# Reshaping an antibody interface with a Nocardia winged helix protein

The target was a winged helix DNA-binding protein from Nocardia.

Target sequence: MHTNLTESQAAVLAVLEPGGILSIDQLARDAQLTTLRTRSAISALRSRGLVAAGAGTRSSRYQITPRGRGAAHTRARVAR

Starting antibody Fv, with each chain numbered sequentially: VH: QVQLVESGGGVVQPGGSLRLSCAASGFTLSDYYMHWVRQVPGKGLEWVAIISHSTGIGYYADSVQGRFTISRDNSKKTLFLRMNSLRAEDTAVYYCAKGPGGGRYFDYWGQGTLVTVSS VL: DIQMTQSPSTLSASVGDRVTITCRASQGVYDYLAWYQQKPGKAPKLLIYKASSLQSGVPSRFSGSGSGTEFTLTITSLQPEDFATYYCQQSFQLSTFGQGTKVEIK

This is the structural model for those sequences.
Amino acid sequence: MHTNLTESQAAVLAVLEPGGILSIDQLARDAQLTTLRTRSAISALRSRGLVAAGAGTRSSRYQITPRGRGAAHTRARVAR
Amino acid sequence: QVQLVESGGGVVQPGGSLRLSCAASGFTLSDYYMHWVRQVPGKGLEWVAIISHSTGIGYYADSVQGRFTISRDNSKKTLFLRMNSLRAEDTAVYYCAKGPGGGRYFDYWGQGTLVTVSS
Amino acid sequence: DIQMTQSPSTLSASVGDRVTITCRASQGVYDYLAWYQQKPGKAPKLLIYKASSLQSGVPSRFSGSGSGTEFTLTITSLQPEDFATYYCQQSFQLSTFGQGTKVEIK
């Protein structure tokens, strides 16, 4: 898995890593990004299979995938 | 050797507040996801909260969302759970728990601290 | 929320028996599943992680299998120290425990 993520993408992914299902507004607040940048990051992460729409919801909520946790895990391992 | 020791439990009236502490040793607190798990005496386990090691943001079970806050003080190597608007159903033994770096299963648990919410 | 349902809630068994406990998730959790043993007055003890990986120090008579929504913990030759309550835990979407399975002596 490549970790070729922008800073915005990495921030959003880190917020989602615990497994929460979060809205764009929650993600923007928690990642300290604008709503526009958050939507852009989510779009990119979804296209790479790192994030998916939350199960059982029809709203714009998102959760991390196993591939996404692998990508986030690689960055955390470096930080150790 | 990893060690987790909870404290701060006690008896509190409904609507009251309490802060639990978990003293952590044998690892760098900010490198790991930390959790609170509770258990009503004679009943099953209920996961309560997680704090992200990378963002410091807490996430909660629906049953405690908006009432409980997980936090940490890395310099004091202490995890906290602040509990507000306590209800009788919050009566439980509260454990702090640690998983390995990338895992979210709990290989280390504290001994637990009892919280009783009673009028 | 992902609900975790264990079956049976209670089972009676004799020393030497093969014991099987199942855990069903209300939606897929991949292999993000762990099993714990708990004895009265004690904190839970991790047995199995990632559905099938045996934790260090846990006897090989314990094994886990499954993925997605259906998981099984097996004890191949029940010992006196294995009478306890067992919990499954999903960790894909935050975390949820099953309600527990009490294994009692017959």

All structures and binding outcomes described here were computed predictions, and none was measured experimentally.

## The VH loops against the target's helices

The first mutant changed VH Gly101 to Tyr in CDR-H3 and gave a predicted gain, so it became the template, the best design so far and the base for further changes. Glycine had only grazed target His73, whereas tyrosine also brushed Ala76, Arg77 and Arg80. These contacts were light, but a side chain reaching along this helix probably offered more than glycine could.

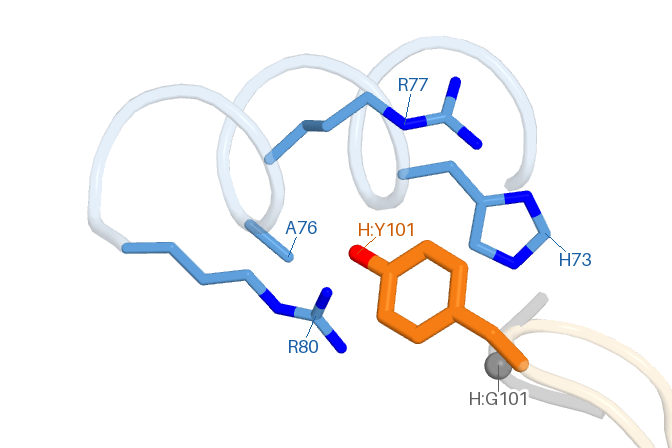
VH Gly101 to Tyr beside target His73, Ala76, Arg77 and Arg80, with the old residue in gray, the new in orange and the target in blue. These views use one predicted model apiece and draw its polar contacts as dashes; only those that persist from model to model count as bonds in the text.

Changing VH Ile57 to Phe in CDR-H2 was computed to be unfavorable, and the template was kept. Isoleucine had rested against target Asp30, but the mutant could not be placed reliably. A rigid ring may have been too bulky there.

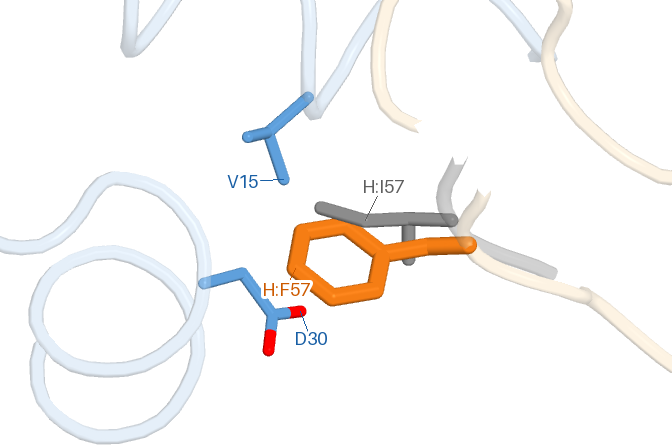
VH Ile57 to Phe, with target Val15 and Asp30.

## Around target Pro18, Asp30 and Pro66

The next mutant combined VH Ile50 to Val in CDR-H2 with VL Ser91 to Asp, Phe92 to Arg and Leu94 to Ile in CDR-L3. It underperformed badly in silico and was dropped. In the template, VH Ile50 and VL Leu94 both lay against target Pro18, VL Phe92 covered target Gln63, and the backbones of VL Ser91 and Phe92 hydrogen-bonded to target Arg69. The mutant had no dependable binding geometry. Altered packing or the new charges could have been responsible, but no single change could be blamed.

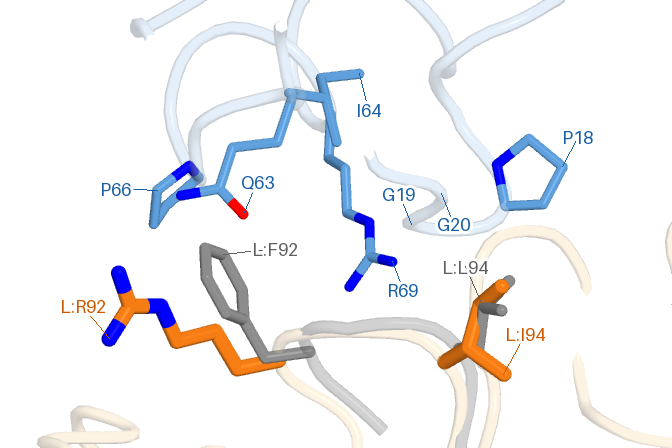
VL Phe92 to Arg and Leu94 to Ile, overlaid on the template's pose near target Pro18 to Gly20, Gln63, Pro66 and Arg69.

VH Ile57 to Tyr brought a predicted loss, so isoleucine stayed. The modelled complex was too uncertain to show what replaced the packing against target Asp30. Since both aromatic residues fell short, ring size or shape seemed a likelier problem than polarity.

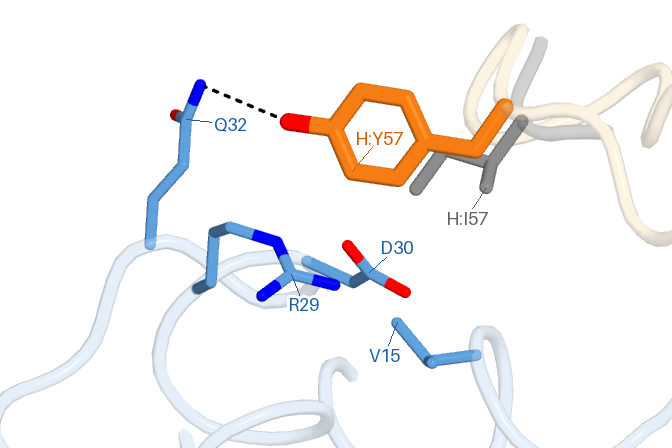
VH Ile57 to Tyr, with target Val15, Arg29, Asp30 and Gln32.

With VL Tyr30 changed to Leu in CDR-L1, the design was expected to be a much weaker binder and was set aside. Tyrosine had leaned on target Pro66, and no trustworthy arrangement emerged with leucine. Aromatic faces pair well with proline rings, which may explain why a branched aliphatic group was a poor substitute.

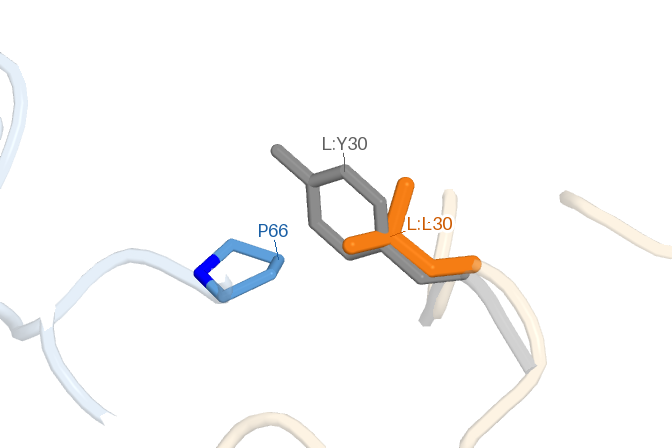
VL Tyr30 to Leu, overlaid on the template's pose beside target Pro66.

## CDR-L3 and the target loop from Pro18 to Gly20

VL Leu94 to Phe outperformed the template in silico and was carried forward. Both residues covered target Pro18, Gly19 and Gly20, although the backbone hydrogen bond to Gly19 disappeared. Glycines leave the backbone exposed, so a flat ring plausibly suited this loop.

Shifts elsewhere may also have mattered. VH Tyr59 moved its hydrogen bond from the backbone of target Val15 to Asp30, and VH Tyr101 settled against target His73 as VH Gly102 lost its backbone hydrogen bond to that residue.

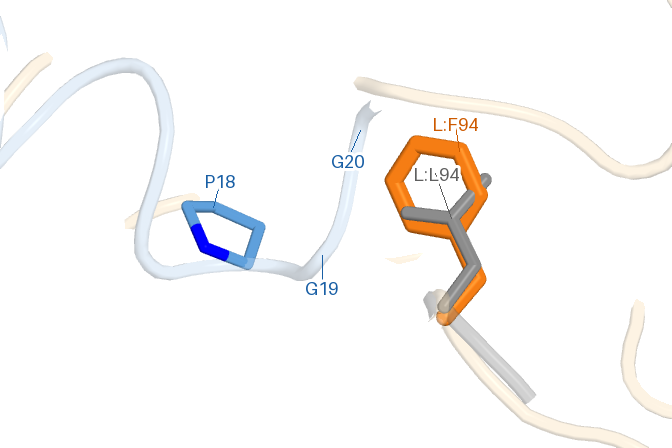
VL Leu94 to Phe, with target Pro18, Gly19 and Gly20.

A change of VL Phe94 to Met was far inferior by the score and was not kept. Where the ring had covered the target loop, methionine's contacts could not be established. Its flexible chain, though hydrophobic, may have lacked the necessary shape.

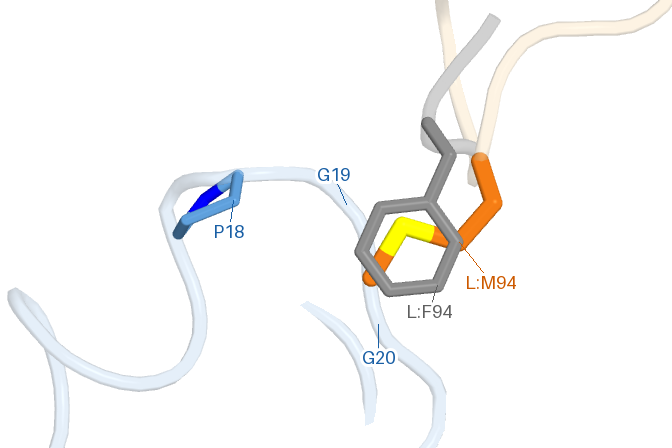
VL Phe94 to Met, with target Pro18, Gly19 and Gly20.

VL Phe94 to Thr produced a large predicted loss, leaving phenylalanine in place. This complex was also uncertain. Small, polar and branched near the backbone, threonine probably could not cover the target loop as leucine and phenylalanine had.

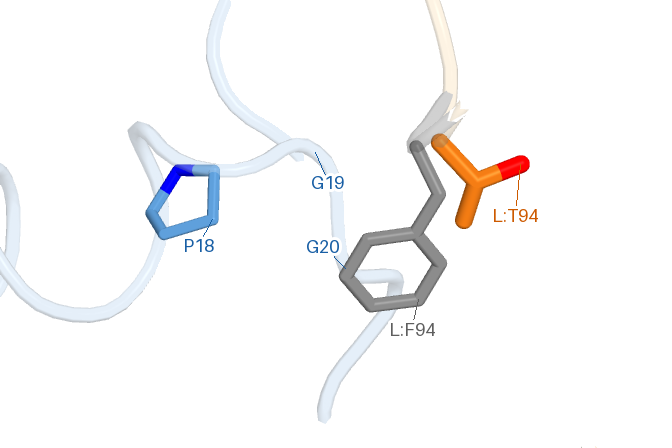
VL Phe94 to Thr, overlaid on the template's pose at target Pro18, Gly19 and Gly20.

## CDR-H2 and the neighboring loops

The mutant changing VH Ser54 to Arg was expected to be a stronger binder and became the template. Serine had scarcely reached target Ala14. Arginine lay against it, formed a salt bridge with target Glu17 and hydrogen-bonded to the backbone of target Ala72. Its length and charged tip apparently let it span two parts of the target. Meanwhile, VH Thr55 gained packing against target Val15, and VH Tyr101 eased away from target Ala76.

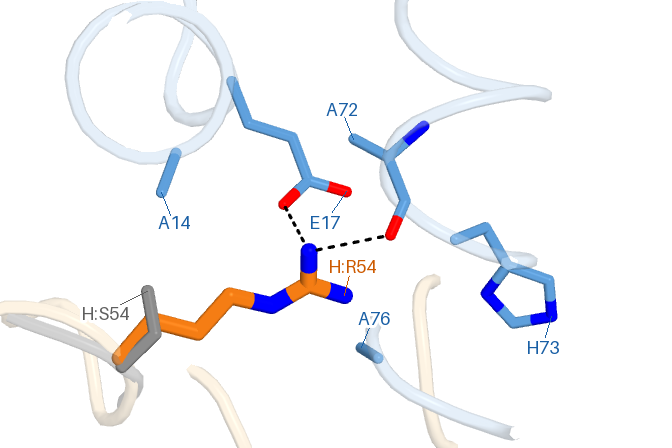
VH Ser54 to Arg, with target Ala14, Glu17, Ala72, His73 and Ala76.

VH Tyr59 to Asn was computed to be strongly unfavorable and was discarded. Tyrosine had both pressed against target Pro18 and hydrogen-bonded to Asp30, while asparagine kept only a faint contact with Pro18. The shorter side chain seemed unable to serve both sites.

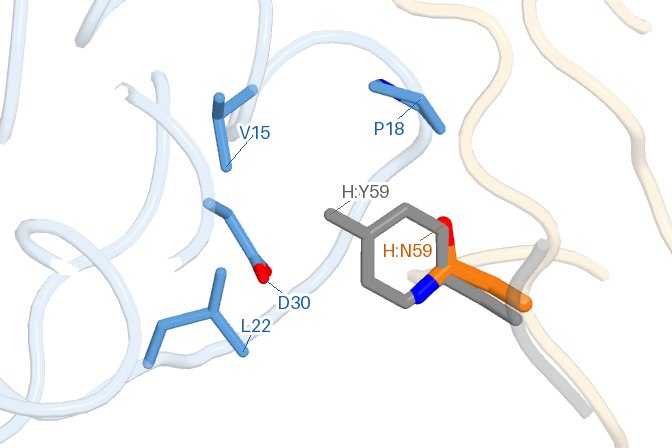
VH Tyr59 to Asn, with target Val15, Pro18, Leu22 and Asp30.

Another mutant joined VH Tyr59 to Trp and Gly102 to Ser with VL Tyr32 to Asn and Ser91 to Thr. The predicted loss was large, and the template stood. Besides replacing VH Tyr59, these changes removed the VL Tyr32 ring from target Pro66 and Arg69. They also altered VL Ser91, whose backbone had bonded to that arginine, and VH Gly102, which had skimmed target His73. Without a reliable structure, their effects could not be separated.

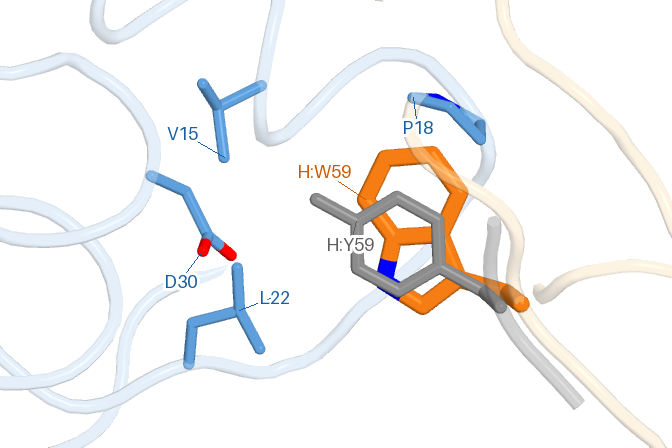
VH Tyr59 to Trp, with target Val15, Pro18, Leu22 and Asp30.

## CDR-H3 and the target's charged residues

Together, VH Arg104 to Leu and VL Gln93 to Arg were superior by the score, and both entered the template. VH Arg104 had formed a salt bridge with target Glu17 and packed against Pro18 and Arg69, placing two positive charges close together. Leucine touched these residues only lightly. Relief of repulsion may have outweighed the lost salt bridge, but the VL change could also have contributed.

VL Arg93 rested on target Ile21, as glutamine had. VL Phe94 gained a backbone hydrogen bond to target Pro18, while packing was lost between VH Tyr101 and target His73 and between VL Phe92 and target Gln63.

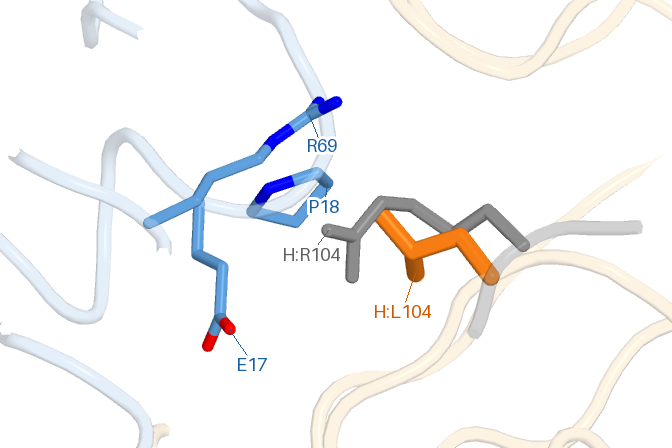
VH Arg104 to Leu, with target Glu17, Pro18 and Arg69.

The following mutant changed VH Tyr33 to Gly, His53 to Tyr and Tyr101 to Glu, along with VL Arg93 to Ala. It yielded a predicted gain and was adopted whole. VH Glu101 packed against and hydrogen-bonded to target His73, which tyrosine had merely brushed, and made a salt bridge with Arg77. In CDR-H2, VH Tyr53 reached target Ala76, where histidine had made no lasting contact. VL Phe92 regained target Gln63.

In exchange, VH Gly33 in CDR-H1 gave up tyrosine's contacts with target Glu17 and Pro18, and VL Ala93 no longer reached target Ile21. The VH Arg54 salt bridge and VL Phe94 backbone hydrogen bond also vanished. An acid facing the target's basic helix was a plausible benefit, though no change was tested alone.

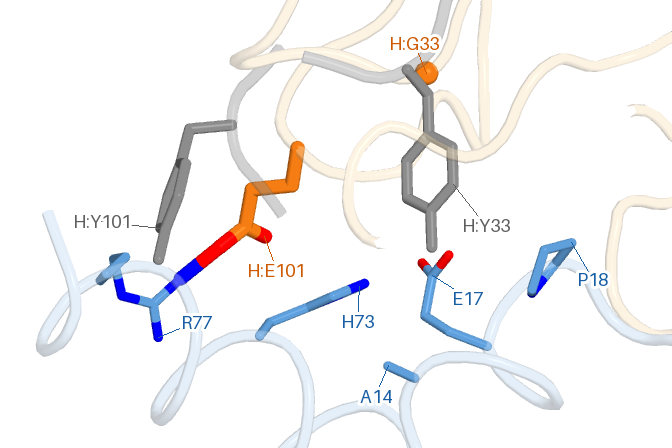
VH Tyr101 to Glu and Tyr33 to Gly, with target Ala14, Glu17, Pro18, His73 and Arg77.

## CDR-L1 and CDR-H2 beside the target's prolines

VL Tyr32 to Ala was expected to make a far weaker binder, so tyrosine was retained. Its ring had lain against target Pro66 and Arg69, whereas alanine made no persistent contact. VH Glu101 also lost its hydrogen bond and packing with target His73, suggesting that the ring helped position the wider interface.

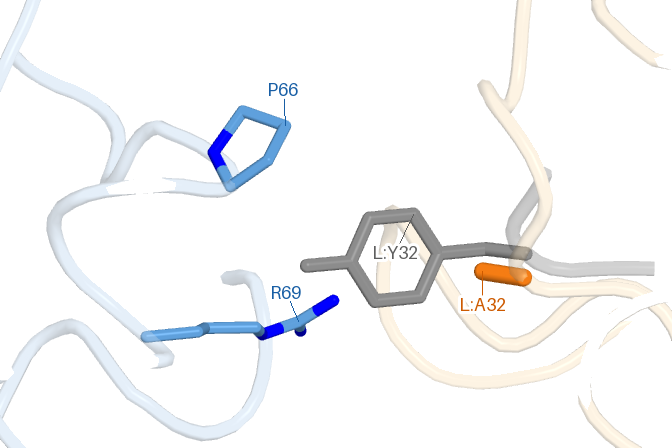
VL Tyr32 to Ala, with target Pro66 and Arg69.

Changing VH Ser52 to Ile underperformed by a wide margin in silico and was rejected. Serine had lightly touched target Ala14 and Pro18, while isoleucine pressed against Val15 and Pro18. Its neighbors rearranged: VH Arg54 left target Ala76 for Ala10 and a salt bridge with Glu7, VH Tyr53 picked up target Ala14, and VH Thr55 lost target Ala14 and Val15. Despite the new contacts, the added bulk probably pushed CDR-H2 out of a better fit.

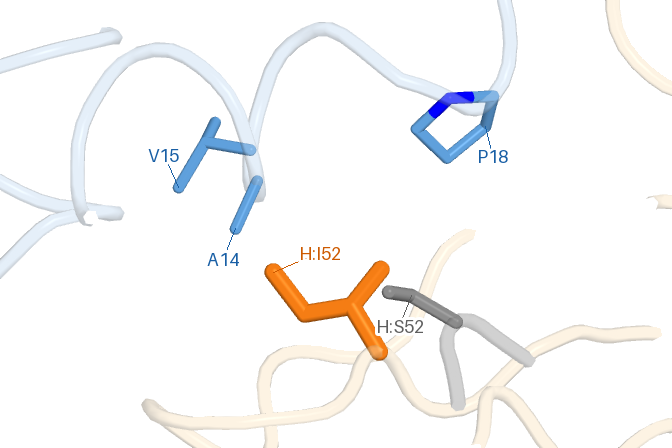
VH Ser52 to Ile, with target Ala14, Val15 and Pro18.

## The whole interface

The best design overall carried VH Gly33, Tyr53, Arg54, Glu101 and Leu104 with VL Ala93 and Phe94. It was far superior to the start by the score, and its interface was predicted with confidence.

Final sequence: VH: QVQLVESGGGVVQPGGSLRLSCAASGFTLSDYGMHWVRQVPGKGLEWVAIISYRTGIGYYADSVQGRFTISRDNSKKTLFLRMNSLRAEDTAVYYCAKGPEGGLYFDYWGQGTLVTVSS VL: DIQMTQSPSTLSASVGDRVTITCRASQGVYDYLAWYQQKPGKAPKLLIYKASSLQSGVPSRFSGSGSGTEFTLTITSLQPEDFATYYCQQSFAFSTFGQGTKVEIK

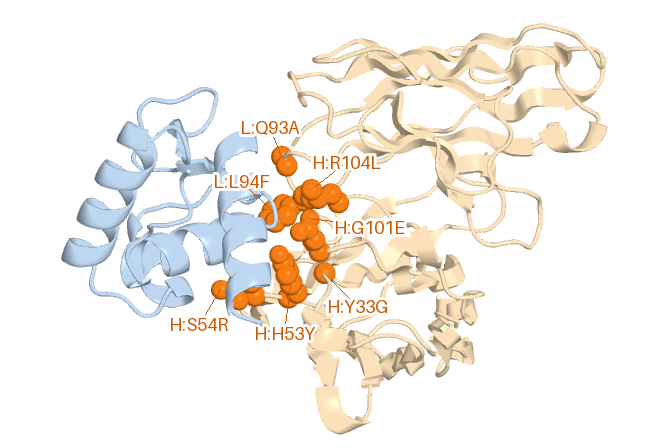
The final complex, with the target in pale blue, the antibody in pale orange and side chains that differ from the start as orange spheres.

The predictions favored aromatic rings against the target's prolines: VL Tyr30 and Tyr32 at Pro66, and VL Phe94 and VH Tyr59 at Pro18, with the latter also hydrogen-bonding to target Asp30. They also favored the long reach of VH Arg54, which ended up against target Ala14 and Ala76.

With support only from combined changes, they favored acidic VH Glu101 near target His73 and Arg77, aromatic VH Tyr53 at target Ala76, and neutral VH Leu104 beside target Arg69. That arginine also bonded to the backbones of VL Ser91 and Phe92, while VH Asp31 paired with target Arg80.

The changes to avoid, by these predictions, were removing the proline-facing rings, replacing VH Ile57 with an aromatic residue, and putting a bulky branched side chain in place of VH Ser52.